An exposed arginine, carried on a strand of the target, is the most distinctive feature of this site: a long, positively charged side chain with greasy and polar neighbours. A binder can meet it with opposite charge or lie against it with nonpolar surface, and the rest of the site poses similar choices. The target is a DUF5666 domain-containing protein from Mycolicibacter longobardus, and the sequence shown may be one domain of it. The binder is a small protein of 66 residues. All the structures and binding outcomes here are computed; none has been measured.

Target sequence: MAASALLLSGCSGSESSTDSSGANGSGSTAGACGKTQLTFTDTFRKQEFVVTDATGMRQPDGYAYALAVGDAPVTFGAHDSDIKAPDGTTYVRLGVGVPYRVGTTIDRRPLEAGEVVPVQGEYGVPGFAVSVFKVGDGGRLTSVGNRDDAAGTVTVTSVGERFCAEVNYSDRYKTVVGTVTADITDTRLR

Starting binder: MSELDRILKYIAEVIKEEGKATIKSGNKKYSAKKVEDLAKVIEKDNILDGAFIDVIDKDGNIVFQL

Computed backbone of the complex, before any changes:
């Protein structure tokens, strides 16, 4: 029973003070998300960039989540299409979920924890997309390549007010791999 | 299907539901009531050749992301 008290103090090195008693074999602390760290690799230049400053936004009813992870703070406005970052920022933009109900009334569902989400493709199927942006003078955006040969998964570990996921993505021009954890705001409803 | 075909399908669905669609590439936005008008923008700007494009609904939410 002194071991139980020592176990609480023996959790030193954990980034979360959250008790992890239920997180069996997941590789993360139970009830806690991993620290945000995404590594972007430029495939042609063989250069790596690490981005750690994450923010996120939930689309209505939790159908999709938008994340931005930069080497400086990236902010969303009222909607996930309203993104601002300081000039000189490099950031990863991640979209996860079913973007919208398409066609009739209820063909999609809220994104759920535990899902393994493929690269965005088919209409009405959960998917993710990754873009890497560099912010130039006056907020001018340029992206790193396109999605030729896109492959990978996003493993969703938490949704709701905090989004947590493991990202494994590659295309012809880049890879993006690691952990994202972001506090989430809701997109503005009409 | 090609990425162009996929983008155009999402654009068409937004137009069907909302009467118009908006695409965004960088700081530029283009709106139209007909799919072919946005298809011309996509082709003219070589968006599929190394650029990015978002399809955006009337509330500003991203529906599709290239």
């Amino acid at each position: 029973m002194a071991a139980s008290a020592l176990l609480l103090s023996g959790c030193s090195g954990s980034e979360s003070s959250t008790d992890s008693s239920g997180a069996n074999g997941s590789g993360s602390t139970a009830g806690a998300c991993g620290k945000t760290q995404l590594t972007f690799t430029d495939t042609f230049r063989k250069q790596e960039f690490v981005v750690t400053d994450a923010t996120g936004m939930r689309q209505p009813d939790g159908y999709a989540y938008a994340l931005a992870v930069g080497d400086a703070p990236v902010t969303f406005g009222a909607h996930d299409s309203d993104i601002k970052a300081p000039d000189g920022t490099t950031y990863v933009r991640l979209g996860v979920g079913v973007p919208y109900r398409v066609g009739t009334t209820i063909d999609r569902r809220p994104l759920e924890a535990g899902e393994v989400v493929p690269v965005q493709g088919e209409y009405g199927v959960p998917g993710f997309a990754v873009s890497v942006f560099k912010v130039g003078d006056g907020g001018r955006l340029t992206s790193v390549g396109n999605r030729d040969d896109a492959a990978g998964t996003v493993t969703v570990t938490s949704v709701g007010e905090r989004f947590c996921a493991e990202v494994n993505y590659s295309d012809r021009y880049k890879t993006v791999v690691g952990t994202v954890t972001a506090d989430i705001t809701d997109t503005r409803l009409r | 299907m090609s990425e162009l075909d996929r983008i155009l399908k999402y654009i068409a669905e937004v137009i069907k539901e909302e009467g118009k669609a908006t695409i965004k590439s960088g700081n530029k936005k283009y709106s139209a009531k007909k799919v072919e008008d946005l298809a011309k923008v996509i082709e003219k700007d070589n968006i599929l050749d190394g650029a990015f494009i978002d399809v955006i609904d009337k509330d500003g939410n991203i529906v599709f992301q290239l």

That arginine is Arg93 of the target. In the starting model, the binder's Asp54 forms a salt bridge with it. The starting binder is the first template; each candidate is compared with the current template and replaces it only if predicted to bind better.

Q: Lys58 of the binder sits in a loop near the target's Arg190. What happens with arginine in place of Lys58?

A: The candidate is predicted to bind worse, so the template stays. Lys58 makes only slight contact with Arg190, and the model doesn't place Arg58 with confidence. Since both side chains are positive, charge alone doesn't account for the drop, and the contacts leave it unexplained.

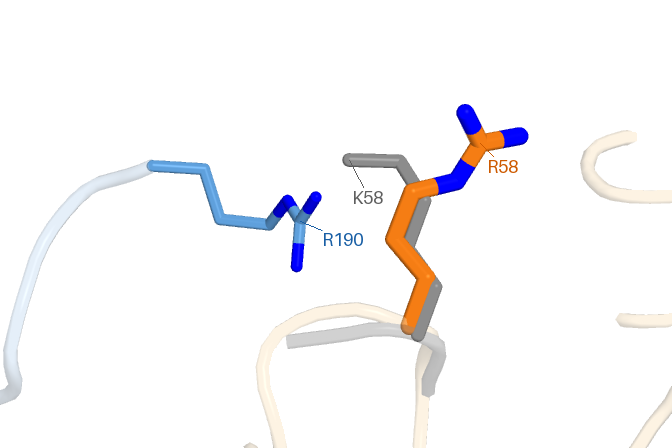
Arginine in place of the binder's Lys58, laid onto the earlier design's pose, with the old side chain gray, the new one orange and the target's Arg190 blue. The close-ups each come from a single predicted structure, whose polar contacts are dashed; some don't hold up in repeat predictions, and the text doesn't count them.

Q: What if the charge at this position is reversed, with aspartate in place of Lys58?

A: Predicted binding is about the same, and the template stays. Asp58 might be expected to attract Arg190, but it finds no steady partner on the target. Elsewhere, the binder's Glu13, Val14 and Glu17 gain contacts with the target's Tyr123, with no overall benefit. The likely reading is that an opposite charge helps little unless it settles against its partner.

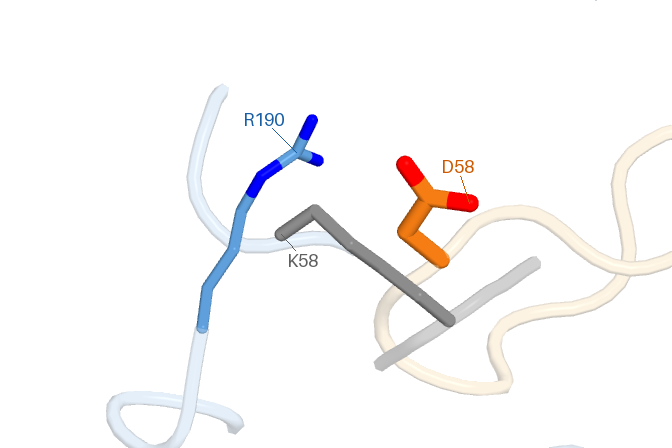
Aspartate in place of the binder's Lys58, with the target's Arg190.

Q: Next door in the same loop is Asp57. How does tryptophan in place of Asp57 fare?

A: Predicted binding is weaker, and the edit is dropped. Asp57 hydrogen-bonds to the target's Tyr100, whereas Trp57 has no reliably modelled position. A plausible reason is size: a large aromatic side chain is a poor substitute for a small, charged one here.

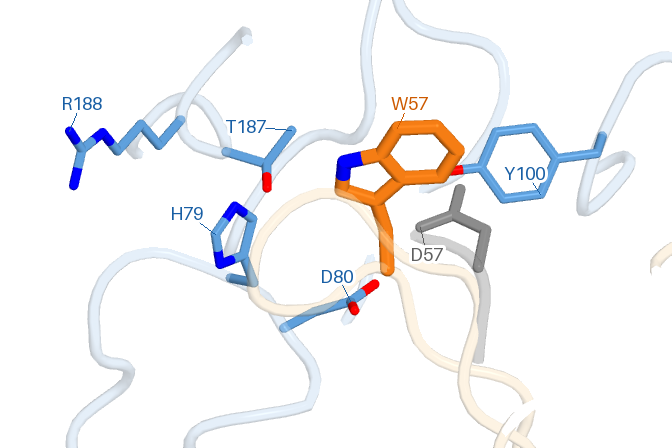
Tryptophan in place of the binder's Asp57, laid onto the earlier design's pose, with the target's His79, Asp80, Tyr100, Thr187 and Arg188.

Q: Glu13 lies on the binder's first helix. What does valine in place of Glu13 do?

A: It is predicted to bind better, and the template now carries Val13. Glu13 only grazes the target's Val102, while Val13 packs against Tyr123. The binder's Val63 loses its packing on Tyr100, but the balance is still favorable. Probably a nonpolar side chain suits the aromatic face of Tyr123 better than a charged one does.

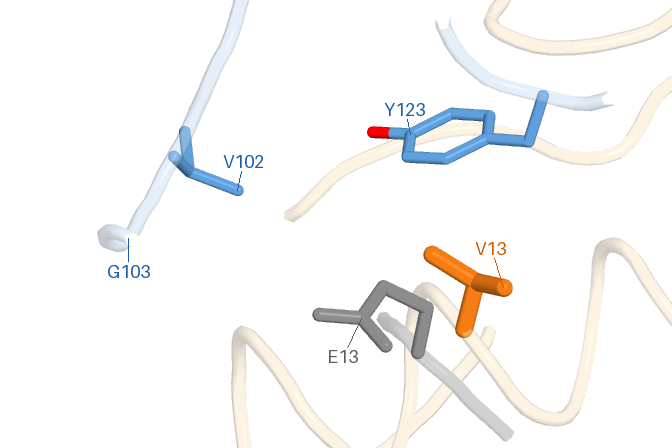
Valine in place of the binder's Glu13, with the target's Val102, Gly103 and Tyr123.

Q: Val63 is on the binder's last strand. Can threonine, which is close to valine in size, stand in place of Val63?

A: The candidate is predicted to bind worse, so Val63 remains. Valine packs on the target's Pro99; threonine packs on Tyr100 instead. Because the two side chains are so alike in size, the added polarity is the likelier cause.

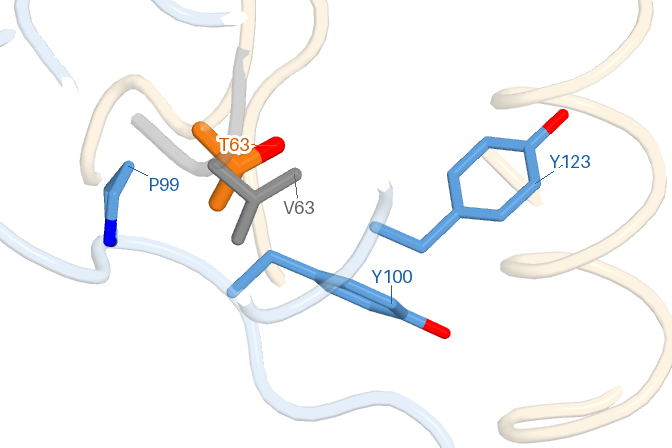
Threonine in place of the binder's Val63, with the target's Pro99, Tyr100 and Tyr123.

Q: Two loop edits come together: glycine in place of Ala51 and leucine in place of Ile62. Do they change the prediction?

A: Hardly: predicted binding is about the same, and neither edit is kept. Gly51 gains a hydrogen bond from its backbone to the target's Ser143. Leu62 keeps what Ile62 had, namely backbone hydrogen bonds to Gln59 and Asp80 and packing on Asp80 and Ser81. The binder's Asp57 and Val63 now pack on Tyr100, but its Tyr10 loses a side-chain hydrogen bond to the backbone of Tyr123. These gains and losses may roughly cancel.

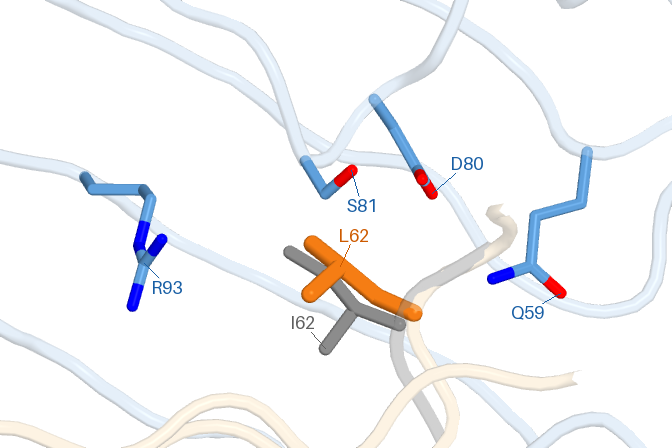
Leucine in place of the binder's Ile62, with the target's Gln59, Asp80, Ser81 and Arg93.

Q: Lys24 is on the binder's first strand. What follows from tyrosine in place of Lys24?

A: Predicted binding is weaker, and the template is unchanged. The side chain of Lys24 hydrogen-bonds to the backbone of the target's Ser81, and the model offers no dependable replacement contact for Tyr24. The bulky ring may not serve where a slim, charged chain does.

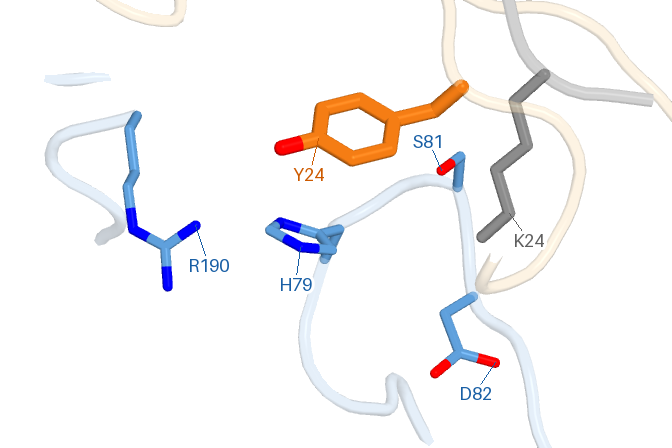
Tyrosine in place of the binder's Lys24, with the target's His79, Ser81, Asp82 and Arg190.

Q: Three edits now arrive at once: tyrosine in place of Lys16 on the helix, glutamate in place of Asp54 on a strand, and phenylalanine in place of Ile62 in a loop. What is the result?

A: This candidate is predicted to bind far worse, and all three edits are discarded. Lys16 barely reaches the target's Thr105, but Asp54 holds the salt bridge with Arg93, and Ile62 makes backbone hydrogen bonds to Gln59 and Asp80 while packing on Asp80 and Ser81. None of the new side chains is placed with confidence. The added bulk of Phe62 may contribute, but the trio can't be untangled.

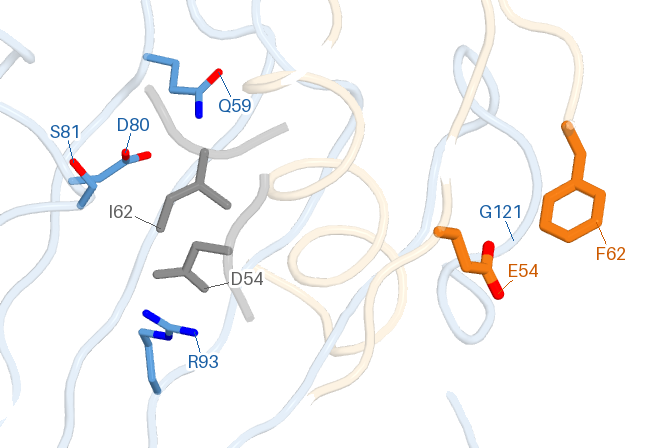
Phenylalanine in place of the binder's Ile62 and glutamate in place of Asp54, laid onto the earlier design's pose, with the target's Gln59, Asp80, Ser81, Arg93 and Gly121.

Q: Gly50 has no side chain at all. What happens with glutamine in place of Gly50?

A: Predicted binding is weaker, so glycine stays. Its backbone hydrogen bond to the target's Ser143 fades to a light touch, and the whole binder shifts. Glu3 picks up hydrogen bonds to Arg147 and Asp148, and Phe52 packs on Ser81. In exchange, Tyr10 and Lys24 lose their hydrogen bonds to the backbones of Tyr123 and Ser81, and Phe52 leaves Ser143. Perhaps this spot lacks room for a long side chain.

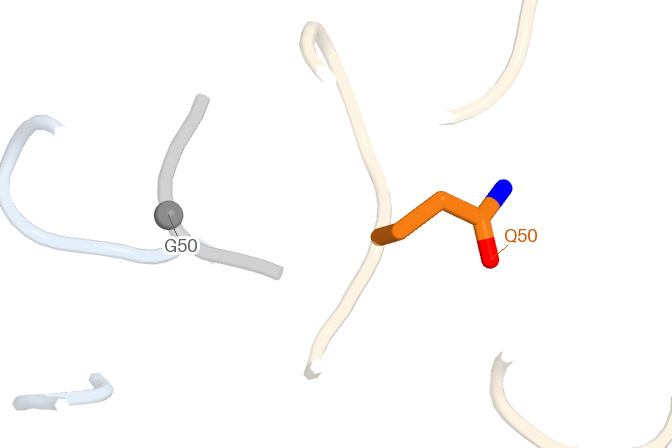
Glutamine in place of the binder's Gly50, the old binder laid onto the new pose, with no target residue close enough to be drawn.

Q: Phe52 is in a loop facing the target's Phe133. Does leucine in place of Phe52 matter?

A: Predicted binding is essentially unchanged, and the template keeps Phe52. Phenylalanine packs on Phe133, Leu141 and Ser143; leucine packs on Ser131, Phe133 and Ser143. Val63 also gains a backbone hydrogen bond to Gln120. Swapping one nonpolar side chain for another seems to preserve most of the fit.

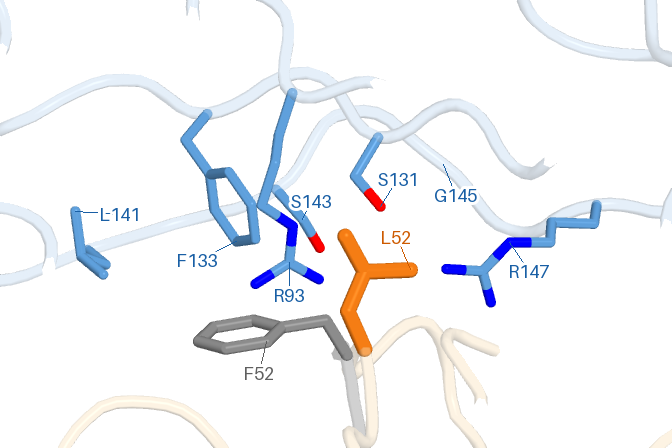
Leucine in place of the binder's Phe52, with the target's Arg93, Ser131, Phe133, Leu141, Ser143, Gly145 and Arg147.

Q: Another trio: threonine in place of Glu17 on the helix, histidine in place of Gly60 in a loop, and isoleucine in place of Val63 on the last strand. Where does it lead?

A: It is predicted to bind far worse, and the template stands. Before the edits, Glu17 packs on the target's Gly103 and its side chain hydrogen-bonds to the backbone of Thr104, Gly60 makes a backbone hydrogen bond to Ser81, and Val63 packs on Pro99. Afterward, no edited residue has a trustworthy contact. Extra bulk at positions 60 and 63 is one possible cause, though nothing separates the three edits.

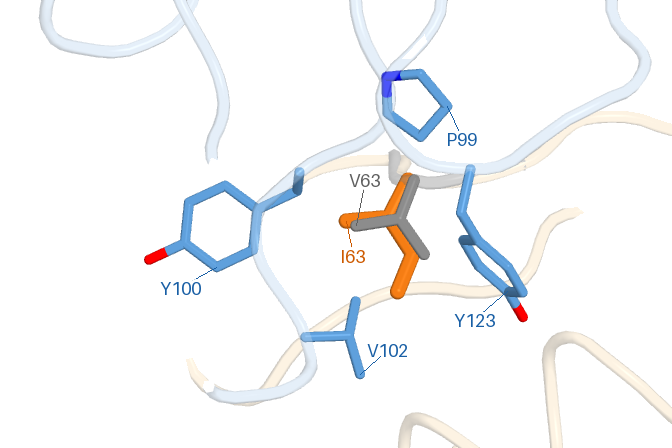
Isoleucine in place of the binder's Val63, with the target's Pro99, Tyr100, Val102 and Tyr123.

Q: Now threonine in place of Phe52 is paired with phenylalanine in place of Asp54, which gives up the salt bridge to Arg93. Is that a good trade?

A: The pair is predicted to bind far better, and both edits enter the template. Thr52 still packs on the target's Phe133, and it adds a backbone hydrogen bond to Ser143 and hydrogen bonds from both backbone and side chain to the backbone of Gly145. Phe54 packs on Phe133. The binder's Asn27 also gains side-chain hydrogen bonds to the backbones of Gly139 and Leu141, and packs on Leu141. Aromatic packing and new hydrogen bonds plausibly outweigh the lost charge pair, but the edits' shares are unknown.

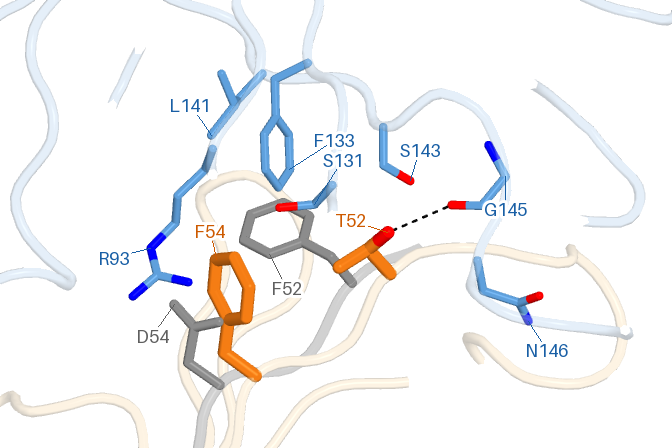
Threonine in place of the binder's Phe52 and phenylalanine in place of Asp54, with the target's Arg93, Ser131, Phe133, Leu141, Ser143, Gly145 and Asn146.

Q: Three edits change acidic residues: leucine in place of Glu17 and aspartate in place of Glu18, both on the helix, and isoleucine in place of Asp59 in a loop. What do they do together?

A: Predicted binding is stronger, and the template takes on all three. Leu17 packs on the target's Arg101, which Glu17 only brushes. Asp18 keeps the salt bridge that Glu18 makes with Arg101, and Ile59 keeps the backbone hydrogen bond to His79. Phe54 now packs on Arg93, and Asn61 packs on Gln59 and hydrogen-bonds to the backbone of Asp80, while Ile62 loses its packing on Asp80. Leucine's nonpolar surface may help against Arg101, but no single edit can claim the gain.

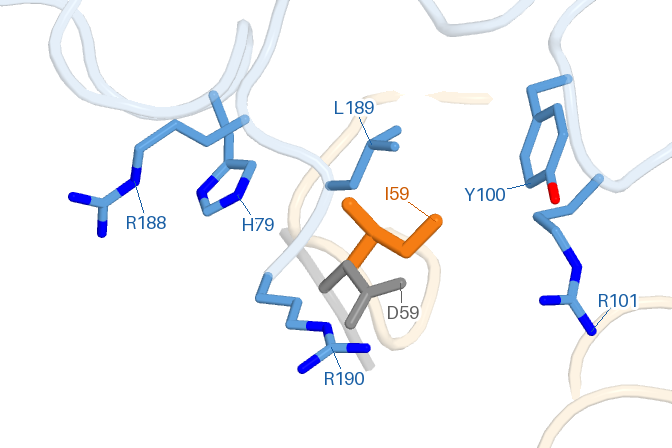
Isoleucine in place of the binder's Asp59, with the target's His79, Tyr100, Arg101, Arg188, Leu189 and Arg190.

Q: What becomes of the template with alanine in place of Leu17, methionine in place of Gly26 and leucine in place of Phe64?

A: The candidate is predicted to bind far worse, and none of its edits is kept. Leu17 packs on the target's Arg101, Gly26 lightly touches Leu141, and Phe64 packs on Gln120 and Arg147. The model places none of the replacements securely. Smaller side chains at 17 and 64 would offer less packing surface, a likely but unproven part of the loss.

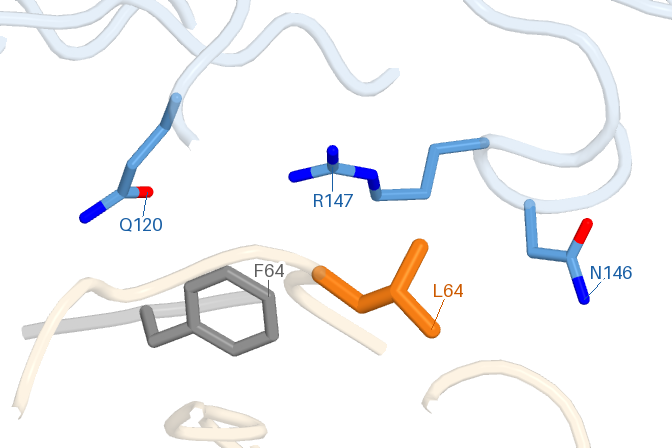
Leucine in place of the binder's Phe64, laid onto the earlier design's pose, with the target's Gln120, Asn146 and Arg147.

Q: Finally for the polar contacts, consider glutamine in place of Tyr10 on the helix together with glutamine in place of Asn27 in a loop. Do they hold?

A: They are predicted to bind far worse, and the template keeps Tyr10 and Asn27. Tyr10 packs on the target's Val102, Glu122 and Tyr123 and hydrogen-bonds to Gln120 and the backbones of Gly121 and Tyr123; Gln10 only skims Tyr123. Asn27 gives up its hydrogen bonds to the backbones of Gly139 and Leu141, and Gln27 packs on Arg140 instead. Glu3 also loses its salt bridge with Arg147. Losing the aromatic ring at position 10 probably hurts, though the two edits aren't separated.

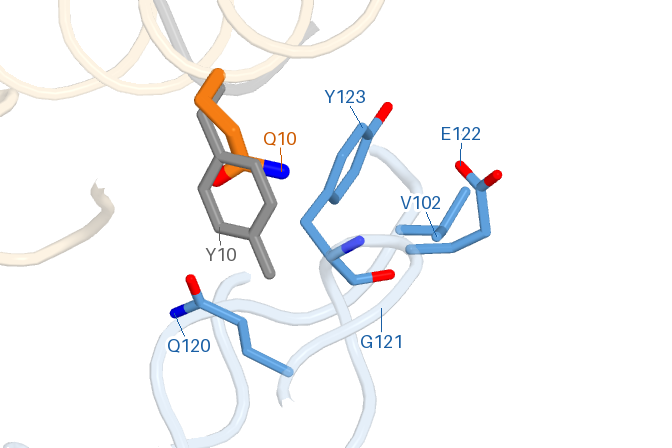
Glutamine in place of the binder's Tyr10, with the target's Val102, Gln120, Gly121, Glu122 and Tyr123.

The template now stands as the best design, predicted to bind far better than the starting binder. It carries Val13, Leu17, Asp18, Thr52, Phe54 and Ile59.

Final binder: MSELDRILKYIAVVIKLDGKATIKSGNKKYSAKKVEDLAKVIEKDNILDGATIFVIDKIGNIVFQL

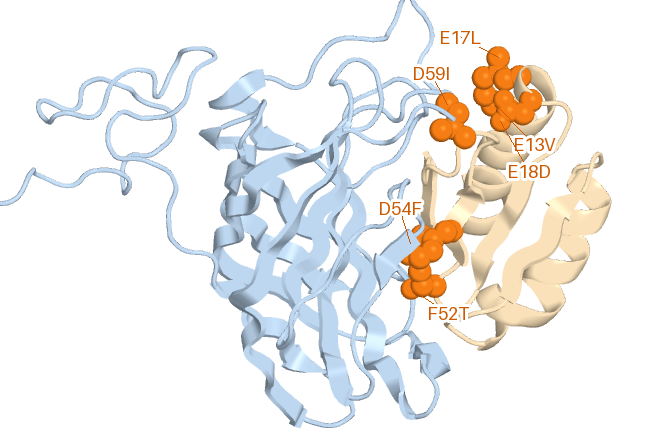
The whole final complex, with the target pale blue, the binder pale orange and the side chains that differ from the start shown as orange spheres.

What does this target want from a binder? On the helix, the predictions favor a nonpolar residue at 13 against Tyr123, and they are consistent with leucine at 17 and an acid at 18 to meet Arg101. Tyrosine at 10 is the richest contact there, and Glu3 pairs with Arg147. Around Phe133, threonine at 52 with phenylalanine at 54 is the favored combination; an acid at 54 isn't essential, even with Arg93 nearby. Asn27 supports this region through backbone hydrogen bonds.

Along the far loop and last strand, valine suits 63 better than threonine, and Ile62 tolerates leucine, at least alongside glycine at 51. Phe64 supplies packing on Gln120 and Arg147. The predictions advise against tryptophan at 57, tyrosine at 24, glutamine at 50 and arginine at 58. They also urge caution with phenylalanine at 62, histidine at 60, isoleucine at 63 and the smaller residues tried at 17 and 64, although those were tested only in groups. Whether the final design truly binds remains unknown.